Biochemist: What surface does the binder cover on this target, a C_GCAxxG_C_C family protein from Bacteroidaceae?

The target is: MDVSKDIIGCISKVQVKINGLRQERFSCSQATFIGICRTVGCNQTDEELMALSAGFRGGMGCSYNEGSCGAFAAGIMALGMFLPKDNAKAVALSKELFNHFKKRYGTVICGNIVYRNGFVECTDCCLCVGKKVVELLYREKVPTLKSLTK

The starting minibinder is: QNIILRDILRQLKELRNALKEMAKKDGISERDLRKVENMADEVAMLKSWMAAVMAEMGDEEMSEEDKRMRKEMRELFKEMEEMVEELRKRMA

Predicted complex (target, then binder):
């Protein structure tokens, strides 16, 4: 896939936003979801985005070894949010995100990632998800991302 | 399990230092308030994580090092919860 100048800028923007949110101590799910939503462009307030993503912390309600990475879950939510009229496509792209994430980390399970490498891997997961989601949405020509192409 | 407890303890110490730095500030912005609340959430999450790890271990299977870390973590949780409450009062 050829990466245009526009997509490079979108990837940089989402990663900068996610890093900043992580430095402000937002959770993996919140930093990822808010970072993507602010990169793509949405009308929801920060409080609304925080609330939607809060429950996925610690492997879905602090379930750790039994629940999904919060960053991965945030990516799934973002795909649905920006494909509201095409559930089938949201599912298909979610599978692509799942395969990408699993190839990189070997698992989607929070506790399995944290157990092997500690919490430092969580920010990397956020950045990985943010980049891939932006790439997928750009490929699908989501209208709000067109405004970032100046 | 012991590796996980050491990681939690290290995270708690880093978080306590962040709370101490926040406590030194003369002025508290809206961004600072959000960060304090995020740190409070992080304390709660680490407390939940420690409880889950301890539940798997059981008391009779804990080494003396594990028991020492448990005591230290409990003291840190109390300290940090008090710091969060004090910071909230300063911003009210």
């Amino acid at each position: 896939m050829d990466v245009s100048k526009d997509i490079i800028g979108c990837i940089s923007k989402v990663q900068v936003k996610i890093n900043g949110l992580r430095q402000e101590r937002f959770s993996c799910s919140q930093a990822t979801f808010i970072g993507i939503c602010r990169t793509v462009g949405c009308n929801q307030t920060d409080e609304e985005l925080m609330a939607l993503s809060a429950g996925f912390r610690g492997g879905m309600g602090c379930s750790y070894n039994e629940g999904s990475c919060g960053a991965f879950a945030a990516g799934i939510m973002a795909l649905g949010m920006f494909l509201p009229k095409d559930n089938a496509k949201a599912v298909a792209l979610s599978k692509e995100l799942f395969n990408h994430f699993k190839k990189r980390y070997g698992t989607v399970i929070c506790g399995n990632i944290v157990y092997r490498n500690g919490f430092v891997e969580c920010t990397d997961c956020c950045l990985c998800v943010g980049k891939k989601v932006v790439e997928l949405l750009y490929r699908e020509k989501v209208p709000t991302l067109k405004s970032l192409t100046k | 399990q012991n590796i996980i407890l050491r990681d939690i303890l290290r995270q708690l110490k880093e978080l306590r230092n962040a709370l101490k730095e926040m406590a030194k500030k003369d002025g508290i912005s809206e961004r600072d308030l959000r960060k304090v609340e995020n740190m409070a959430d992080e304390v709660a999450m680490l407390k939940s994580w420690m409880a889950a790890v301890m539940a798997e271990m059981g008391d009779e299977e804990m080494s003396e090092e594990d028991k020492r870390m448990r005591k230290e973590m409990r003291e840190l949780f109390k300290e940090m919860e008090e710091m969060v409450e004090e910071l909230r009062k300063r911003m009210a």

Structural biologist: It spans target residues Q23 to F26, a patch including M50, R57, C62 and Y64, and the stretch from V114 to V120. Its first two helices and N-terminal loop make the contacts. Every structure and effect here is computed, with outcomes judged from the predicted interface rather than measured.

Biochemist: What does I4L/E14D/L15F/K35F do to the binder?

Structural biologist: Predicted affinity holds steady. L4 still rests on target Y115, F15 on R25, and F35 on E24 and R25, while D14 loses a marginal contact with R25. The new side chains largely repeat the old contacts, and the starting design remains the parent.

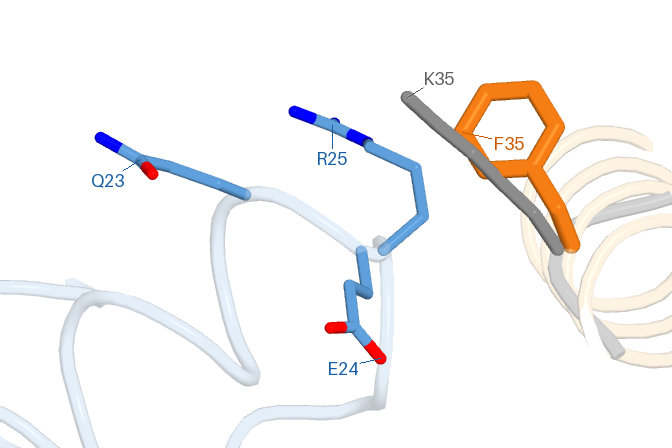
K35F beside target Q23, E24 and R25, with the old side chain gray, the new one orange and target residues blue. The close-ups each come from a single predicted structure, whose polar contacts are dashed; the text goes by what most predictions agree on, which may be fewer bonds.

Biochemist: And R31W, in the second helix?

Structural biologist: The modelled interface deteriorates. Binder R31 forms a salt bridge with target E24. Tryptophan hydrogen-bonds to E24 and lies against it and F26, but has no charge, which probably matters beside that carboxylate. Binder K35 also loses touch with R25.

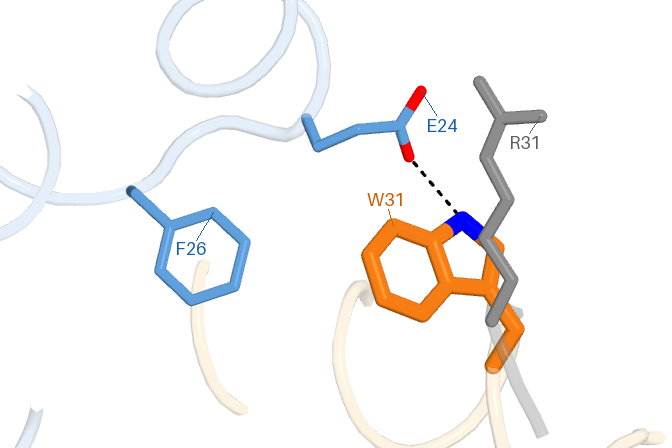
R31W with target E24 and F26.

Biochemist: What about I4P, in the N-terminal loop?

Structural biologist: Predicted affinity rises, and this becomes the parent. Proline touches target Y115 as isoleucine does. Binder I8 now reaches F119, though W49 loses a backbone hydrogen bond with Y64. Proline restricts the backbone, so it may settle the start of the first helix against the target.

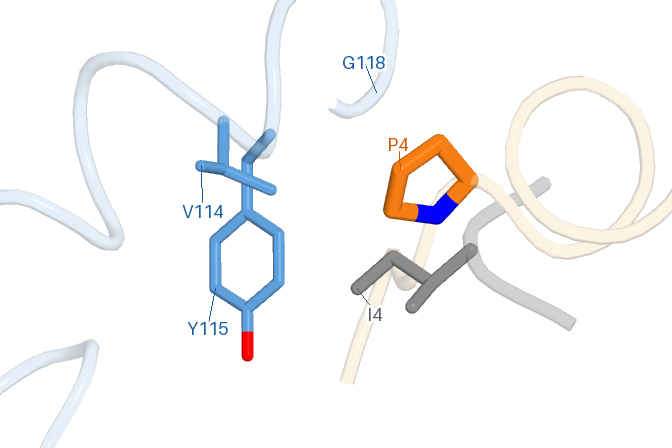
I4P near target V114, Y115 and G118.

Biochemist: How does Q11D/A18D/W49F fare?

Structural biologist: It is expected to be a stronger binder, so all three mutations carry forward. Where A18 only grazes target R25, D18 makes a salt bridge. F49 keeps tryptophan's contacts with Y64 and Y115 and adds V114 and F119, suggesting that the smaller ring fits this hydrophobic cluster well. D11 retains glutamine's hydrogen bond to the F119 backbone, and binder R10 gains one to the N117 backbone. No single mutation can claim the credit.

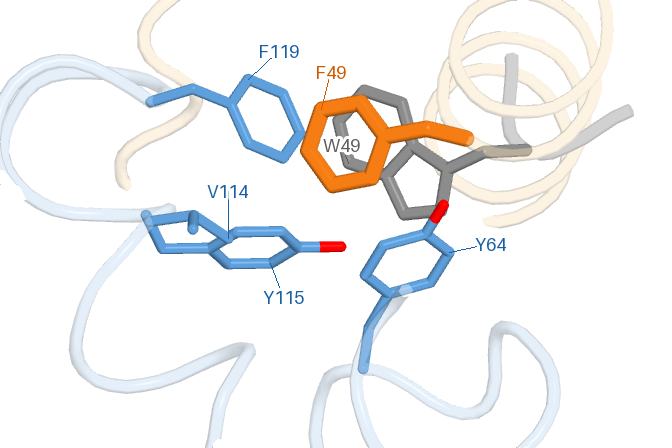
W49F among target Y64, V114, Y115 and F119.

Biochemist: What happens with D7E/R10A/N38V/M45I?

Structural biologist: The predicted effect is strongly negative, with no reliable placement of the binder. In the parent, D7 touches target N117, R10 and N38 hydrogen-bond to the backbones of N117 and E24, and M45 lies across R57, Y64 and F119. Alanine and valine cannot make those side-chain bonds, a plausible cause, though the mutations can't be separated.

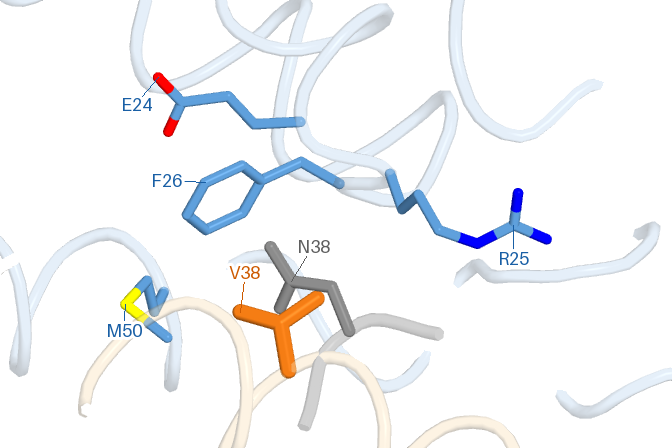
N38V with target E24, R25, F26 and M50.

Biochemist: And L15R/K35F/N38D?

Structural biologist: Predicted affinity falls sharply, and again the pose is uncertain. Arginine would replace the leucine against target R25, bringing like charges together. F35 cannot make lysine's hydrogen bond to the Q23 backbone, and aspartate lacks the donor group of N38. K35F also appears in the earlier neutral mutant, so I suspect the other two more, although the parent differs.

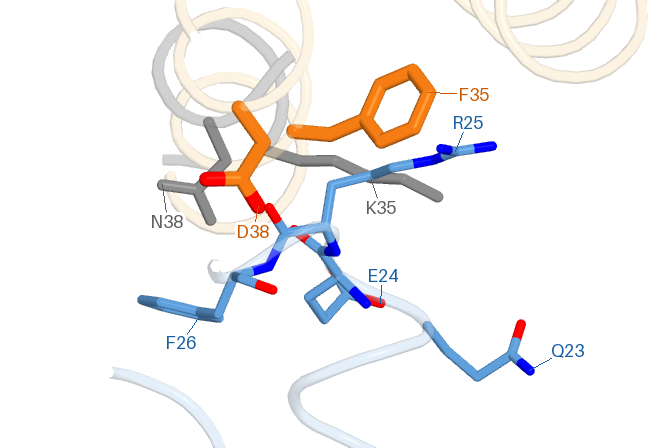
N38D and K35F laid onto the parent's pose, with target Q23, E24, R25 and F26.

Biochemist: What comes of E14K/L15M/R34Y/K35Q?

Structural biologist: The modelled interface deteriorates badly. Y34 keeps arginine's contact with target M50 and hydrogen-bonds to E47, but gives up F26. Q35 loses the Q23 bond, and M15 and K14 only brush R25. Binder residues 7, 10 and 11 also lose interactions with N117 and F119. A new salt bridge from binder D41 to R57 apparently cannot compensate.

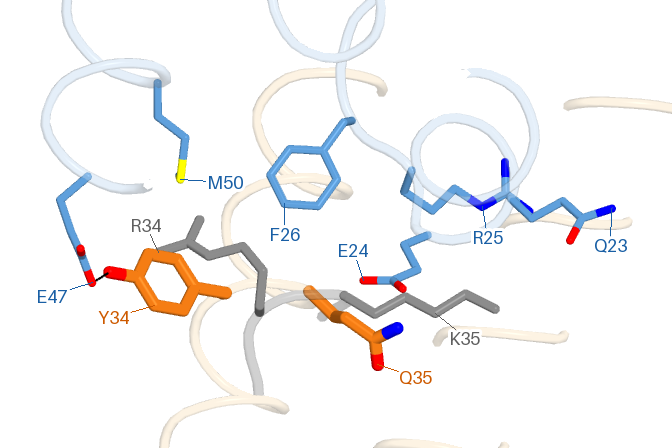
R34Y and K35Q with target Q23 to F26, E47 and M50.

Biochemist: What about L15Y alone, in the first helix?

Structural biologist: It is expected to be a much weaker binder. Tyrosine still lies against target R25, but binder E42 no longer nestles against that arginine, and D7 and R10 lose N117. Size alone is a poor explanation, since phenylalanine is tolerated in the earlier combination. Perhaps the hydroxyl, or crowding in this newer parent, shifts the helix.

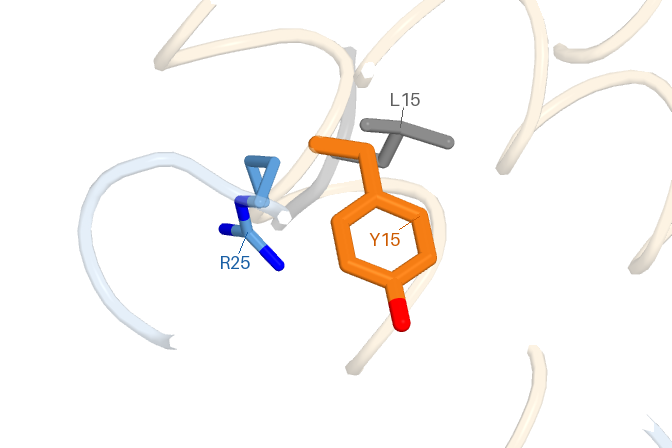
L15Y against target R25.

Biochemist: How does R10M/D11T/R31I compare with the parent?

Structural biologist: Predicted affinity falls. M10 and T11 make no lasting target contact, so the hydrogen bonds to the N117 and F119 backbones disappear. I31 scarcely reaches E24 and cannot form arginine's salt bridge. Any of these polar losses could contribute.

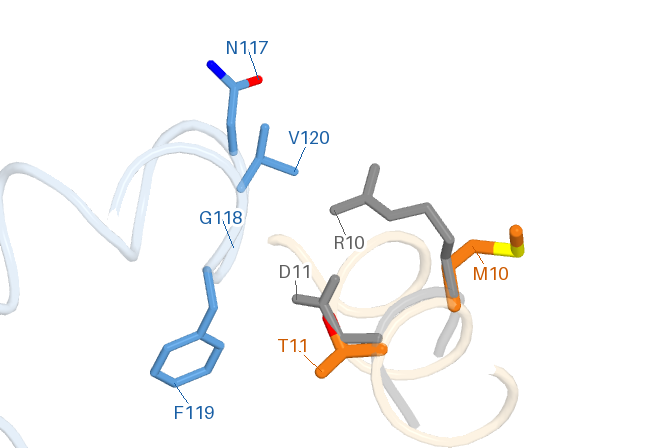
D11T and R10M with target N117, G118, F119 and V120.

Biochemist: And R10Y/L15N/R31L/E56Q?

Structural biologist: The predicted effect is negative. Y10 and L31 forfeit the arginines' bonds to target N117 and E24, and the small, polar N15 hardly meets R25. Q56 sits more firmly on Y115 than glutamate does, but that seems too little to offset the losses.

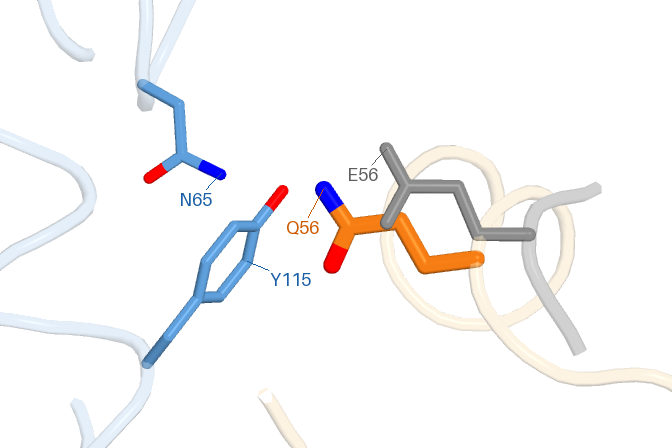
E56Q near target N65 and Y115.

Biochemist: What does N2K do, near the binder's N-terminus?

Structural biologist: The modelled interface is essentially unchanged, and the parent stays. Asparagine and lysine both merely skim target Y115, so the added charge probably has little to act on.

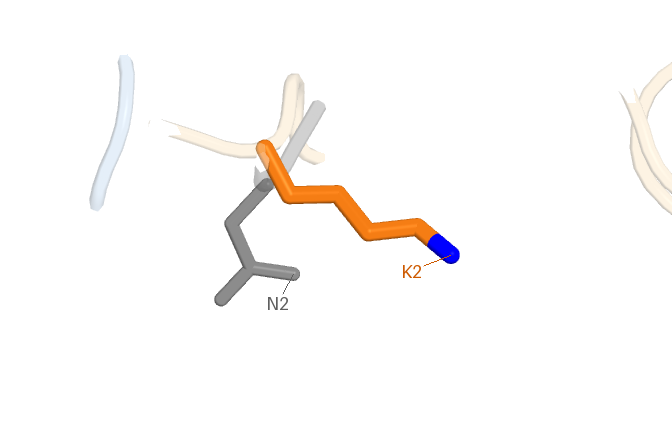
N2K, with no target residue close enough to be drawn.

Biochemist: What about D7N/S48P/V53L/E85R?

Structural biologist: The modelled interface improves, making this the parent. P48 sits against target C62, which serine only grazes. N7 keeps the N117 contact, L53 keeps Y115, and R85, in the third helix, has no consistent target partner. Binder M45 gains C62 while losing F119, and A52 gains Y64 and a backbone hydrogen bond with N65. Proline usually disrupts a helix, but here a local adjustment may seat it better. That is an inference, as the mutations arrive together.

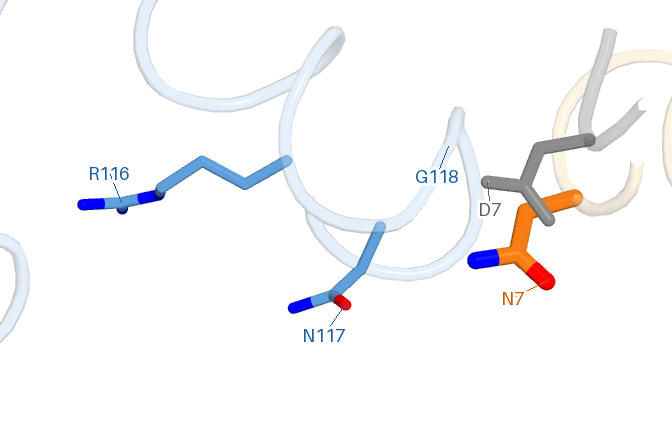
D7N beside target R116, N117 and G118.

Biochemist: And E56R, toward the end of the second helix?

Structural biologist: Predicted affinity stays about level, so it isn't kept. Arginine preserves glutamate's contact with target Y115 and adds hydrogen bonds to N65 and N112, while binder N7 loses N117. The contacts don't clearly explain why the additions bring no gain.

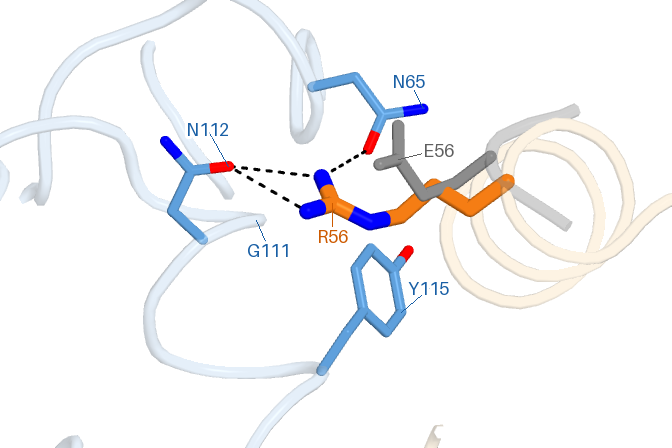
E56R with target N65, G111, N112 and Y115.

Biochemist: How does A52L fare?

Structural biologist: This mutant is expected to be a weaker binder. Leucine still touches target Y64, but the backbone hydrogen bond with N65 goes, as does the contact between binder L53 and Y115. Despite gains elsewhere, the larger side chain probably props this part of the helix away from the target.

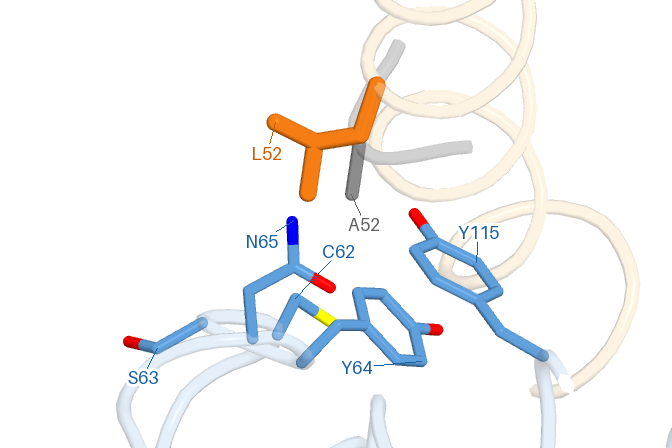
A52L with target C62, S63, Y64, N65 and Y115.

Biochemist: What happens with D26P/M45E/E60K?

Structural biologist: The predicted effect is neutral, and the parent is retained. Binder positions 26 and 60 lie in loops, without stable target contacts before or after. E45 keeps methionine's contacts with target R57 and C62 and adds a salt bridge to R57. The cost of stripping water from those charges may cancel the benefit.

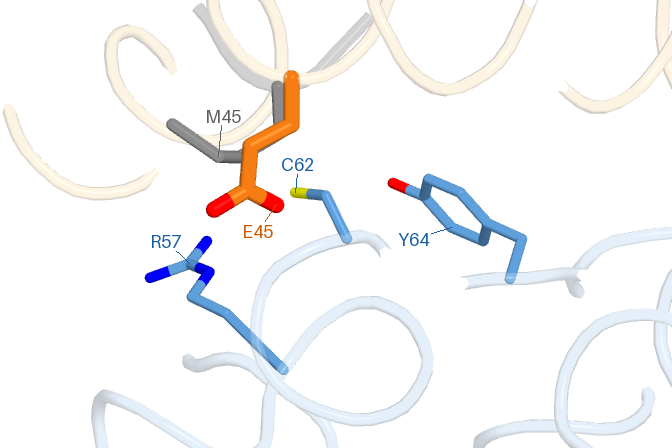
M45E with target R57, C62 and Y64.

Biochemist: And L46K, in the second helix?

Structural biologist: Predicted affinity falls. Leucine has no regular target contact, whereas lysine reaches F119. However, binder D11 no longer rests on F119, P48 leaves C62, and A52 leaves Y64. Leucine may support the binder's own packing, which a charge could disturb.

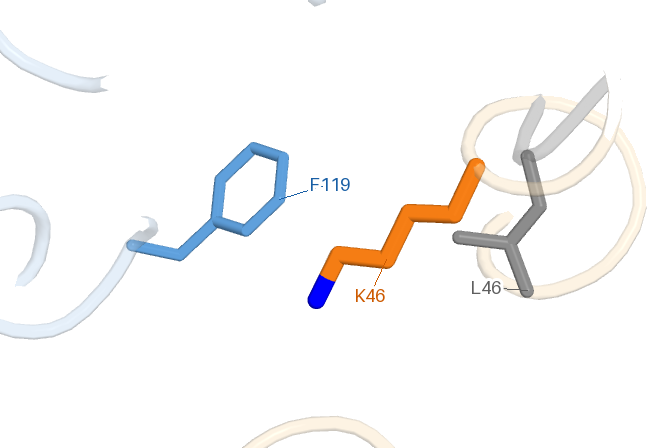
L46K beside target F119.

Biochemist: Which design comes out best overall?

Structural biologist: The one carrying I4P/D7N/Q11D/A18D/S48P/W49F/V53L/E85R. It has a confidently modelled interface and is expected to be a much stronger binder than the starting design.

Its sequence is: QNIPLRNILRDLKELRNDLKEMAKKDGISERDLRKVENMADEVAMLKPFMAALMAEMGDEEMSEEDKRMRKEMRELFKEMEEMVRELRKRMA

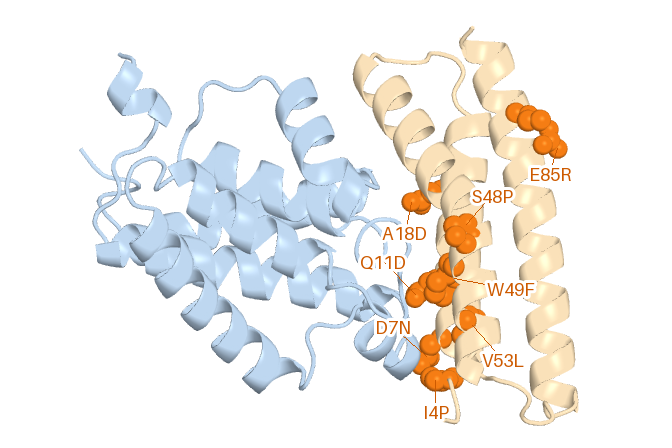
The final complex, with the target pale blue, the binder pale orange and side chains that differ from the start as orange spheres.

Biochemist: So what does this target want from a binder?

Structural biologist: The predictions favor surrounding target R25 with acidic D18 and E42 and hydrophobic L15 and M39. Nearby, they favor arginine at binder position 31 facing E24, R34 against F26 and M50, and K35 and N38 bonding to the target backbone. R10 and D11 make similar bonds at N117 and F119.

Across the aromatic patch of target Y64, Y115 and F119, they favor F49, flanked by small A52 and hydrophobic L53, with P48 against C62 and proline in the N-terminal loop at position 4. Many of these preferences rest on combined mutations. Single mutations argue most directly against tryptophan at 31, tyrosine at 15, leucine at 52 and lysine at 46, each of which touches the target but appears to cost interactions the parent already has.